# Side-chain edits to a minibinder against 2-dehydropantoate 2-reductase

The binder covered a surface of bacterial 2-dehydropantoate 2-reductase that ran from a largely hydrophobic patch around the N-terminus of the chain shown, across charged and aromatic residues, to a proline-rich C-terminal loop.

Target sequence: MINPLTAIWNCPNGELRHHPQEIMQICEEVAAVIEREGHHTSAEDLRDYVMQVIDATAENISSMLQDIRALRHTEIDYINGFLLRRARAHGITVPENTRLFEMVKRKESEYERIGTGLPRPW

Starting design, an 89-residue helical minibinder: SLDERVDRLAARAYDSVGDREAIERLVDEFVRRNGVTPLELASAAFRRYRYYARRGDPDRAYVLRILYYAALARSGEPPIDLFLVGPPQ

The two are predicted to dock like this:
Amino acid sequence: MINPLTAIWNCPNGELRHHPQEIMQICEEVAAVIEREGHHTSAEDLRDYVMQVIDATAENISSMLQDIRALRHTEIDYINGFLLRRARAHGITVPENTRLFEMVKRKESEYERIGTGLPRPW
Amino acid sequence: SLDERVDRLAARAYDSVGDREAIERLVDEFVRRNGVTPLELASAAFRRYRYYARRGDPDRAYVLRILYYAALARSGEPPIDLFLVGPPQ
């Protein structure tokens, strides 16, 4: 969740500290999916973990935001896209995570219209 | 070695980044052909990502990071932190 939020808001990780309600909403959705996957966790525990990482990395620019700034594809399909596919398999809706996925995909589609890619390094 | 084969996988994957199904096919083929698990591939990809990131080769590091996440997703049981924060540092 840190990566897509920073990519959408164009901010360092530390800025997320100021948005505890958004973080909690996302953690509730993730916890619901994980519980259906057979793991016992709480949204509160996930939030506390995320806050620790936010604080420890507050000045960092996430890899996803770096990809967006470099006009290249991100890992979003394998994070939020994977979560969305698992939620659908369990019949669970994850509206906030879906919104994050769609917003990042929209930013990636702007990259494709610009037409820049990395040169083959080897 | 596994590391050399992962480096070759990254070279094959370069043109397919952004095509989730193509990347997943490459991951599945590699896992099957080399007799490894998706988690073993993820571990090797992360190791190679760190190696190239530290040596200042951002193009290889980028593709290897994508392969790392793709392999974790194929494991079916990715760590909780995949959904929240990204790879450990």

All structures and all gains or losses in binding were computed, and none was checked by experiment. Each candidate was made from the working design, the best so far, and its edits were carried forward only if it ranked higher.

## 1. Tyr14Arg and Leu82Pro

Binder Tyr14, in helix 1, lay against target Pro119, Arg120 and Pro121 and hydrogen-bonded to that loop's backbone. Binder Leu82, in helix 5, only grazed target Tyr78 and Ile79. The pair was predicted to boost binding and entered the working design. Arg14 lay along target Pro119, Pro121 and Trp122, and Pro82 met target Ile79, although binder Phe83 lost its backbone hydrogen bond to target Met1. Either new contact may have supplied the gain.

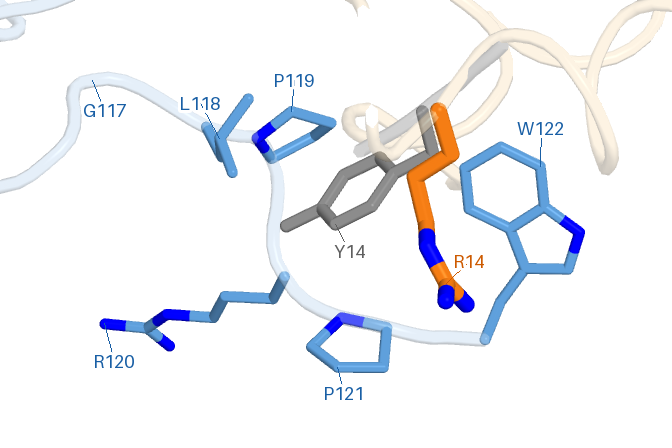
Binder edit Tyr14Arg is shown with the old side chain gray, the new one orange and target Gly117 through Trp122 blue. Each close-up shows one of several predicted models, with close polar atoms joined by dashes; the text goes by what most predictions agree on, which may be fewer bonds.

## 2. Ala70Met and Pro79Ile

Binder Ala70, in helix 4, sat against target Tyr78, while Pro79, in a binder loop, touched target Met1, Ile79 and Phe82. Computed binding went down sharply. Met70 still met target Tyr78, but the new isoleucine reached only target Phe82. Crowding by methionine or loss of proline's rigidity could have been responsible.

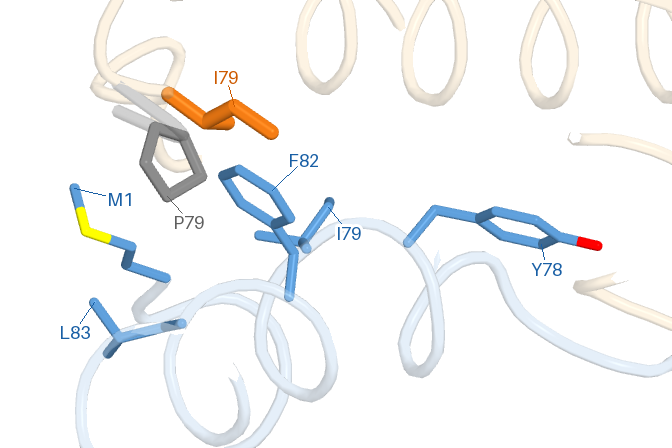
Pro79Ile is shown with target Met1, Ile79 and Phe82.

## 3. Arg20Lys and Ile80Arg

In helix 2, binder Arg20 contacted target Asp77, Tyr78 and Arg85; in helix 5, Ile80 contacted target Leu46 and Tyr49. This candidate ranked lower. Lys20 preserved most of arginine's contacts, whereas Arg80 traded its packing for a backbone hydrogen bond to target Tyr49. Placing a charge by the hydrophobic patch was the likelier cost.

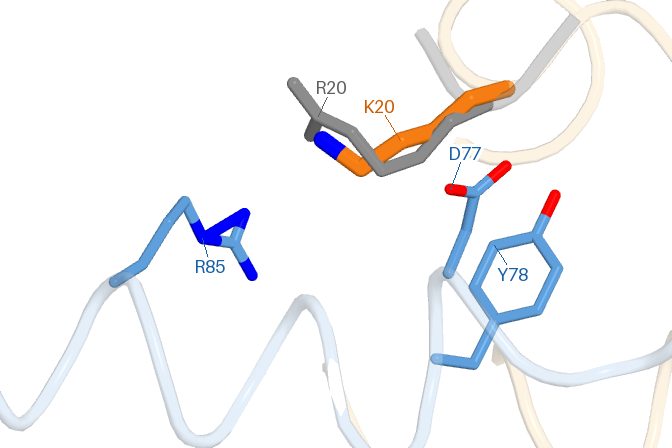
Arg20Lys appears beside target Asp77, Tyr78 and Arg85.

## 4. Tyr49Arg and Pro82Val

The binder's own Tyr49, in helix 3, had no lasting contact with the target, and its Pro82 rested on target Ile79. The candidate was predicted to bind more tightly and became the working design. Neither new side chain engaged the target steadily. However, binder Phe83 regained its backbone bond to target Met1 and touched target Phe82, while binder Asp81 met target Tyr49. Removing proline may have freed the neighboring backbone, though the edits were not tested separately.

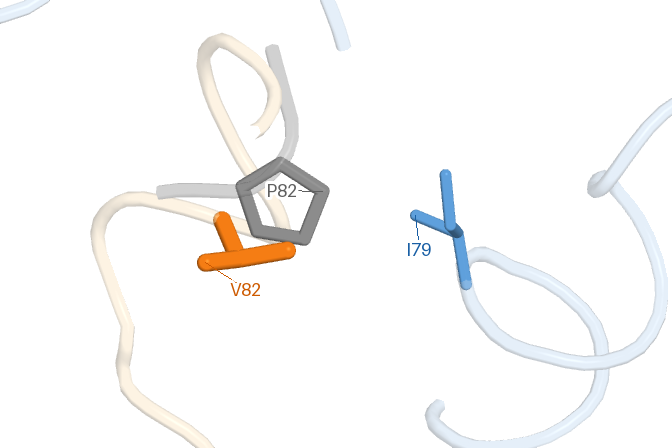
Pro82Val is drawn with target Ile79.

## 5. Arg65His and Phe83Ile

Binder Arg65, in helix 4, formed salt bridges with target Asp67 and Glu75 and touched Ser63. Binder Phe83 lay on target Ile79 and Phe82. The edits were predicted to be severely damaging. His65 hydrogen-bonded to target Glu75 but made neither salt bridge; Ile83 kept the backbone bond and lost target Phe82. Histidine, shorter and mostly neutral, was probably a poor partner for the acidic pair.

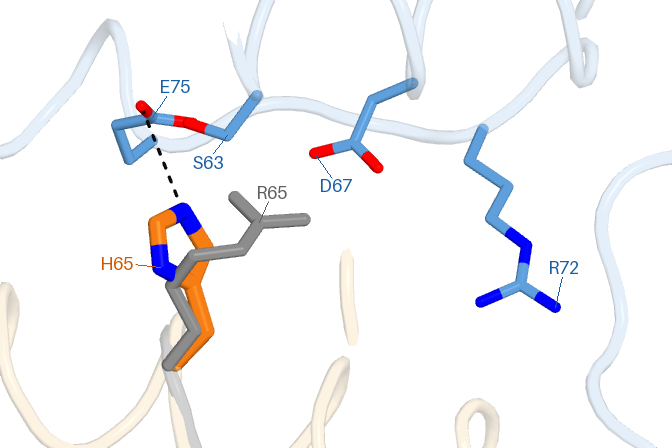
Arg65His is shown among target Ser63, Asp67, Arg72 and Glu75.

## 6. Ile23Asn and Glu24Met

On binder helix 2, Ile23 leaned on target Tyr78 and Glu24 paired with target Arg85. The candidate was predicted to bind more weakly. Asn23 hydrogen-bonded to that tyrosine and Met24 packed against it, but the salt bridge was gone. The new contacts apparently did not make up for the isoleucine packing, the charge pair or both.

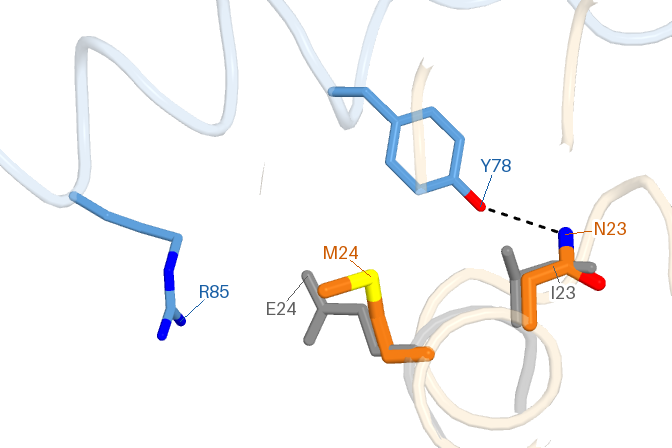
Ile23Asn and Glu24Met appear with target Tyr78 and Arg85.

## 7. Ala10Lys and Asp59Asn

Binder Ala10, in helix 1, brushed target Trp122, and binder Asp59, in helix 4, rested against it. Computed binding was essentially unchanged, so the working design stood. Neither replacement held a contact, and binder Arg14 slipped off target Pro119 and Pro121. These particular contacts at the interface's edge seemed to contribute little.

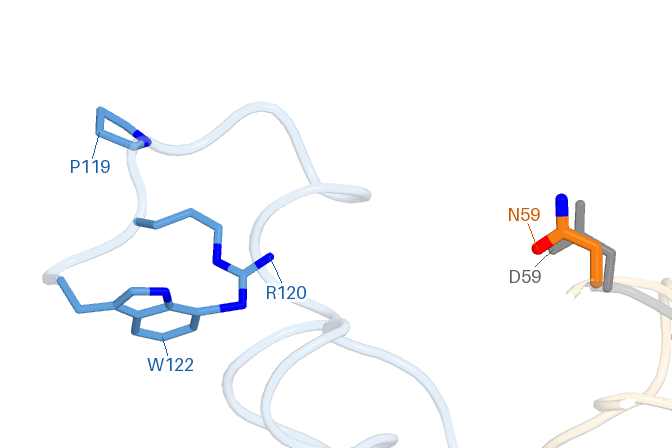
Asp59Asn is drawn with target Pro119, Arg120 and Trp122.

## 8. Asp15Leu and Ala73Glu

Binder Asp15, in helix 1, scarcely reached target Leu118, while binder Ala73, in helix 4, fitted against target Tyr78 and Phe82. The edits were predicted to diminish binding. Leu15 remained marginal. Glu73 took over the salt bridge to target Arg85 from binder Glu24, and both it and binder Ile23 lost target Tyr78. A larger, charged residue probably disturbed this aromatic site.

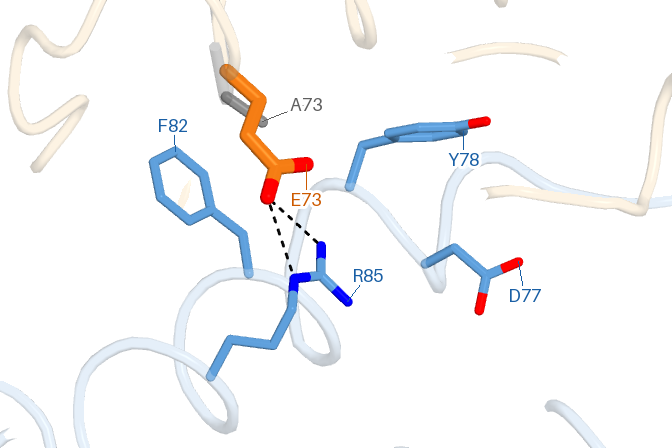
Ala73Glu is shown with target Tyr78, Phe82 and Arg85.

## 9. Gly18His and Leu84Thr

Gly18, in a binder loop, lay just within reach of target His73 and Asp77. Binder Leu84, in helix 5, nestled against target Val30, Leu46 and Val50 and made backbone hydrogen bonds to target Met1 and Ile2. Computed binding went down. His18 touched target His73, but Thr84 met only target Tyr49 and lost the backbone bonds. Threonine was probably too small and polar to replace leucine.

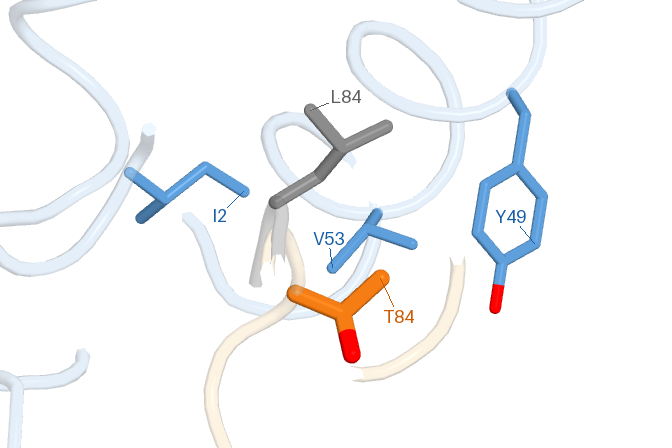
Leu84Thr appears with target Ile2, Tyr49 and Val53, with the old binder overlaid on the new pose.

## 10. Arg65Gln and Ile80Phe

Binder Arg65 bridged target Asp67 and Glu75, and binder Ile80 now rested on target Ile34. This candidate ranked far lower. Gln65 made only a hydrogen bond to target Ser63, while Phe80 stayed on Ile34. The missing salt bridges were again a likely cause, although the bulkier ring may have added to the loss.

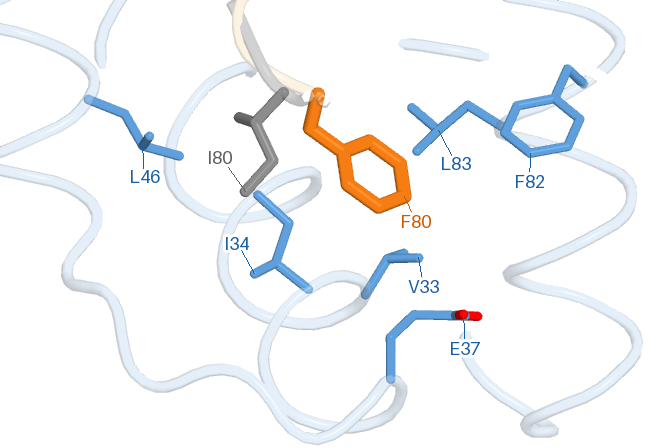
Ile80Phe is drawn among target Ile34, Glu37, Leu46 and Phe82.

## 11. Arg14Gly and Val63Phe

Binder Arg14 lay along target Pro119, Pro121 and Trp122 and bonded to the Pro119 backbone; binder Val63, in helix 4, also touched Pro119 and Trp122. The pair was predicted to be damaging. Neither new residue held the target, and binder Ala11, Asp59 and Arg60 all lost target Trp122. Removing one side chain and enlarging the other appeared to undo the seat for the target's C-terminal loop.

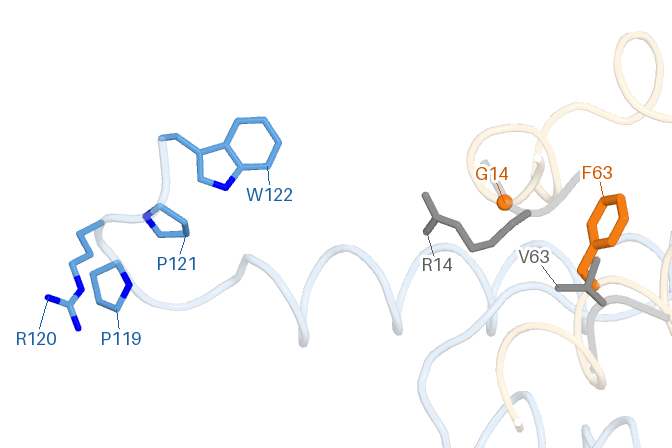
Arg14Gly and Val63Phe are shown with target Pro119 through Trp122.

## 12. Arg20Lys and Tyr69His

Binder Arg20 touched target Asp77, Tyr78 and Arg85, and binder Tyr69, in helix 4, covered target Glu75, Tyr78 and Ile79. The edits were predicted to be tolerated, with no gain, and were not kept. His69 reached the same partners, suggesting that a smaller ring sufficed, while Lys20 packed only against target Asp77. This tolerance of lysine pointed further to Ile80Arg as the problem in candidate 3.

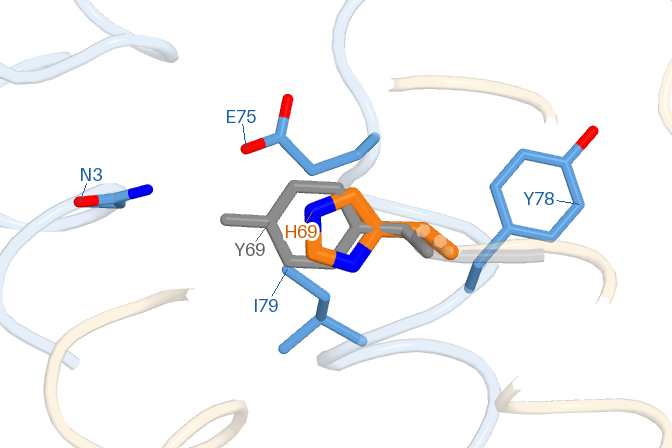
Tyr69His appears beside target Glu75, Tyr78 and Ile79.

## 13. Arg14Asn and Arg65Asn

Of these binder arginines, Arg14 lined the target's C-terminal loop and Arg65 paired with target Asp67 and Glu75. The candidate was predicted to bind more weakly. Asn14 retained target Trp122 and bonded to the target Arg120 backbone, but Asn65 only skimmed target Ser63 and Glu75. Lost charge pairing again fitted the result, though the contacts did not explain why the drop was smaller than with histidine or glutamine.

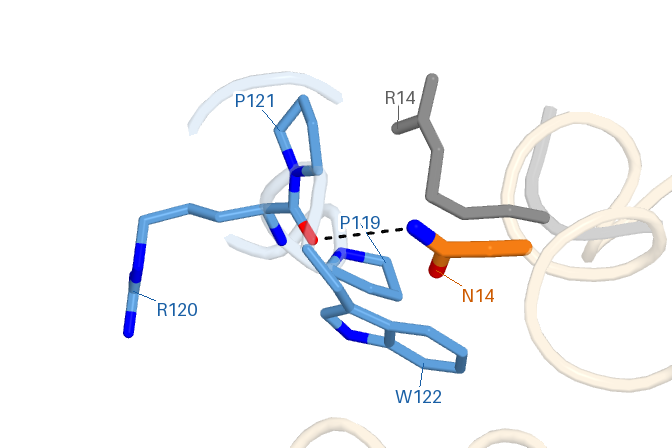
Arg14Asn is drawn with target Pro119 through Trp122.

## 14. Tyr62Glu and Ile80Tyr

Binder Tyr62, in helix 4, contacted target Asp67, Arg72 and Pro119 and bonded to the target His73 backbone; binder Ile80 touched target Ile34. Computed binding fell steeply. Glu62 kept the hydrogen bond and gained a salt bridge to target Arg120, but lost Asp67 and Pro119. Tyr80 spread onto target Glu37, Phe82 and Leu83. Despite these additions, an acid near target Asp67 or excess bulk at binder position 80 may have been costly.

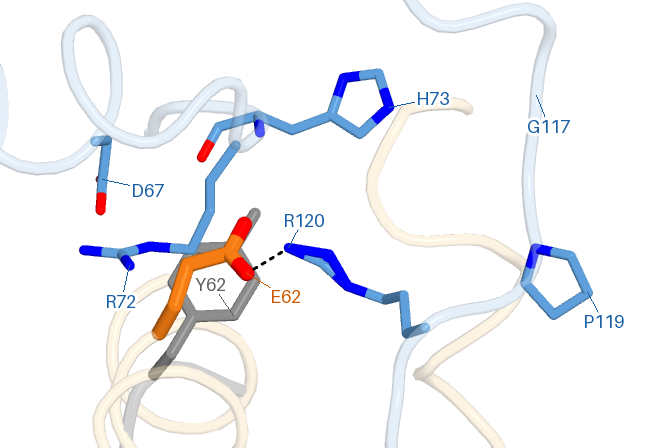
Tyr62Glu is shown with target Asp67, Arg72, His73, Pro119 and Arg120.

## 15. Asp19Leu and Val85Glu

Asp19, in a binder loop, grazed target Tyr78, whereas binder Val85, in helix 5, sat among target Ile2, Tyr49, Val50 and Val53. The edits were predicted to diminish binding greatly. The binder shifted, leaving Leu19 without a steady partner and Glu85 only faintly touching target Ser63. The hydrophobic patch probably could not accommodate a carboxylate, which is costly to remove from water.

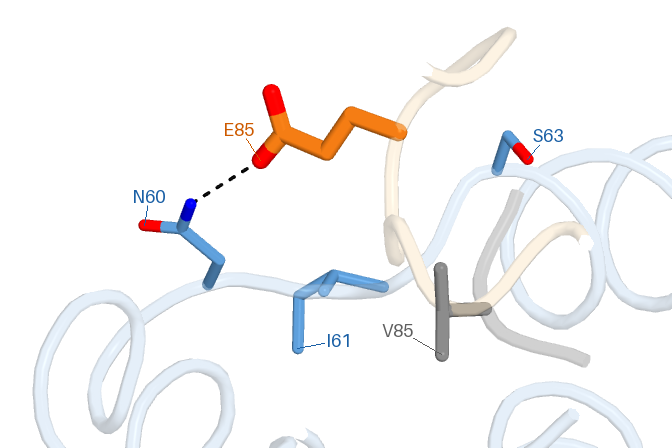
Val85Glu appears with target Asn60, Ile61 and Ser63, with the old binder overlaid on the new pose.

## 16. Ala70Leu and Phe83His

Binder Ala70 abutted target Tyr78, and binder Phe83 lay on target Ile79 and Phe82 while bonding to the target Met1 backbone. The candidate ranked much lower. The binder moved on the target, with Leu70 still against Tyr78 but His83 losing the bond and most of its packing. Histidine's polarity may have hurt; so may bulk at position 70, as suspected for methionine.

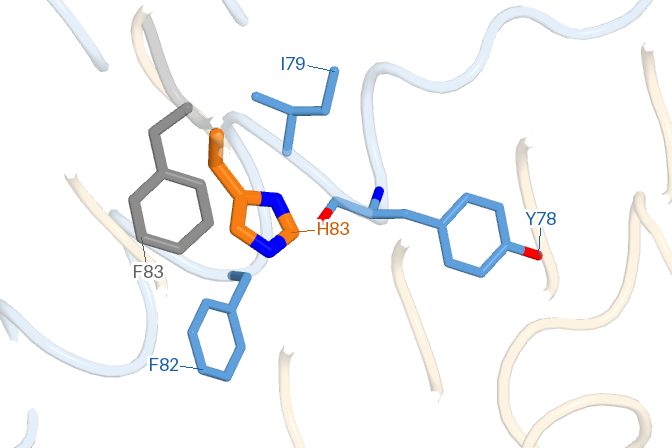
Phe83His is drawn beside target Tyr78, Ile79 and Phe82.

## 17. Pro78Ile and Phe83Leu

Pro78, in a binder loop, touched target Phe82, and binder Phe83 contacted target Ile79 and Phe82. The edits were predicted to be advantageous and joined the working design. Ile78 covered both of those target residues, while Leu83 kept the backbone bond and packed against target Met1 and Ile79. The two aliphatic side chains may have shared this surface more effectively. Binder Glu24 lost its salt bridge to target Arg85, suggesting that this pairing was dispensable.

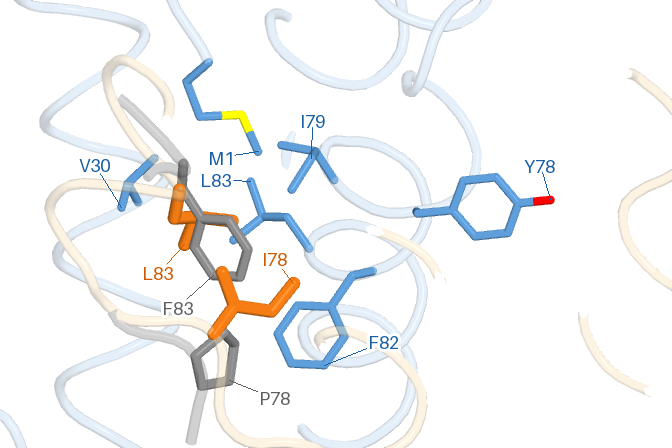
Pro78Ile and Phe83Leu are shown with target Met1, Ile79 and Phe82.

## 18. Asp15Pro and Gln89Asp

Binder Asp15 brushed target Leu118, and the binder's terminal Gln89 had no regular partner. The candidate ranked about level and was not adopted. Pro15 and Asp89 stayed just as peripheral, which probably explained the indifference, although binder Arg14 and Asp59 added contacts with target Pro119.

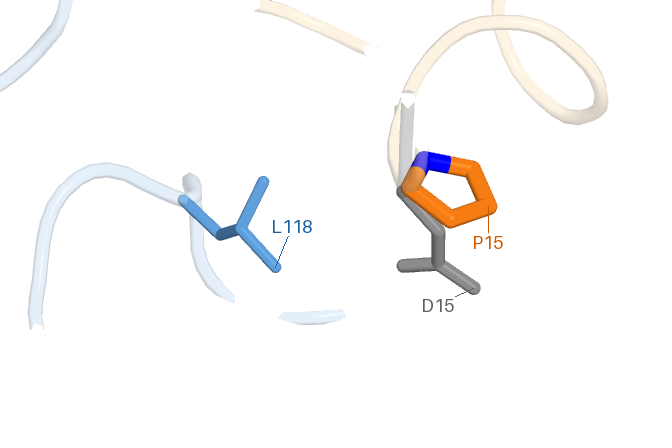
Asp15Pro appears with target Leu118.

## 19. Arg20Tyr and Arg60Leu

Binder Arg20 lay on target Asp77 and Tyr78, near the like charge of target Arg85, and binder Arg60, in helix 4, touched target Trp122. Computed binding hardly moved, and the working design was retained. Tyr20 kept the packing and hydrogen-bonded to Arg85, while Leu60 lost the tryptophan. A gain and a loss may have cancelled, or neither mattered much.

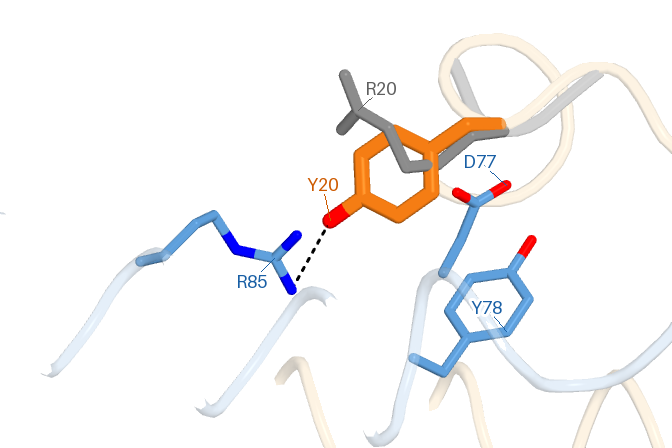
Arg20Tyr is drawn with target Asp77, Tyr78 and Arg85.

## The final design and what the predictions favored

Candidate 17 was the best overall and was predicted to bind far more tightly than the start. It carried Tyr14Arg, Tyr49Arg, Pro78Ile, Leu82Val (by way of proline) and Phe83Leu.

Final sequence: SLDERVDRLAARARDSVGDREAIERLVDEFVRRNGVTPLELASAAFRRRRYYARRGDPDRAYVLRILYYAALARSGEIPIDVLLVGPPQ

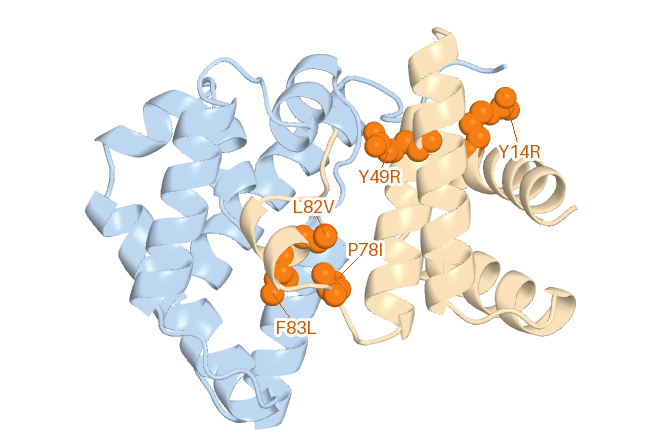
The final complex is shown with the target pale blue, the binder pale orange and side chains that differ from the start as orange spheres.

Because edits came in pairs, the preferences of single positions remained inferences. On the target's hydrophobic patch, the predictions favored aliphatic binder residues: Ile78, Ile80, Leu83, Leu84 and Val85, with backbone hydrogen bonds to target Met1 and Ile2. At the center, they favored binder Arg65, long and positive enough to bridge target Asp67 and Glu75, alongside the aromatic binder Tyr62. Target Tyr78 was well served by small residues at binder positions 70 and 73, a hydrophobic one at 23 and a ring at 69. The target's C-terminal loop suited a long side chain at binder position 14 and a compact hydrophobic one at 63. Binder positions 10, 15, 20, 59, 60 and 89 appeared more permissive.

The predictions argued against polar or charged side chains at binder positions 83 to 85, arginine or aromatic rings at 80, added bulk at 70 or 73, and shorter, neutral replacements for Arg65. They generally favored preserving close hydrophobic packing over trading it for a new hydrogen bond or salt bridge.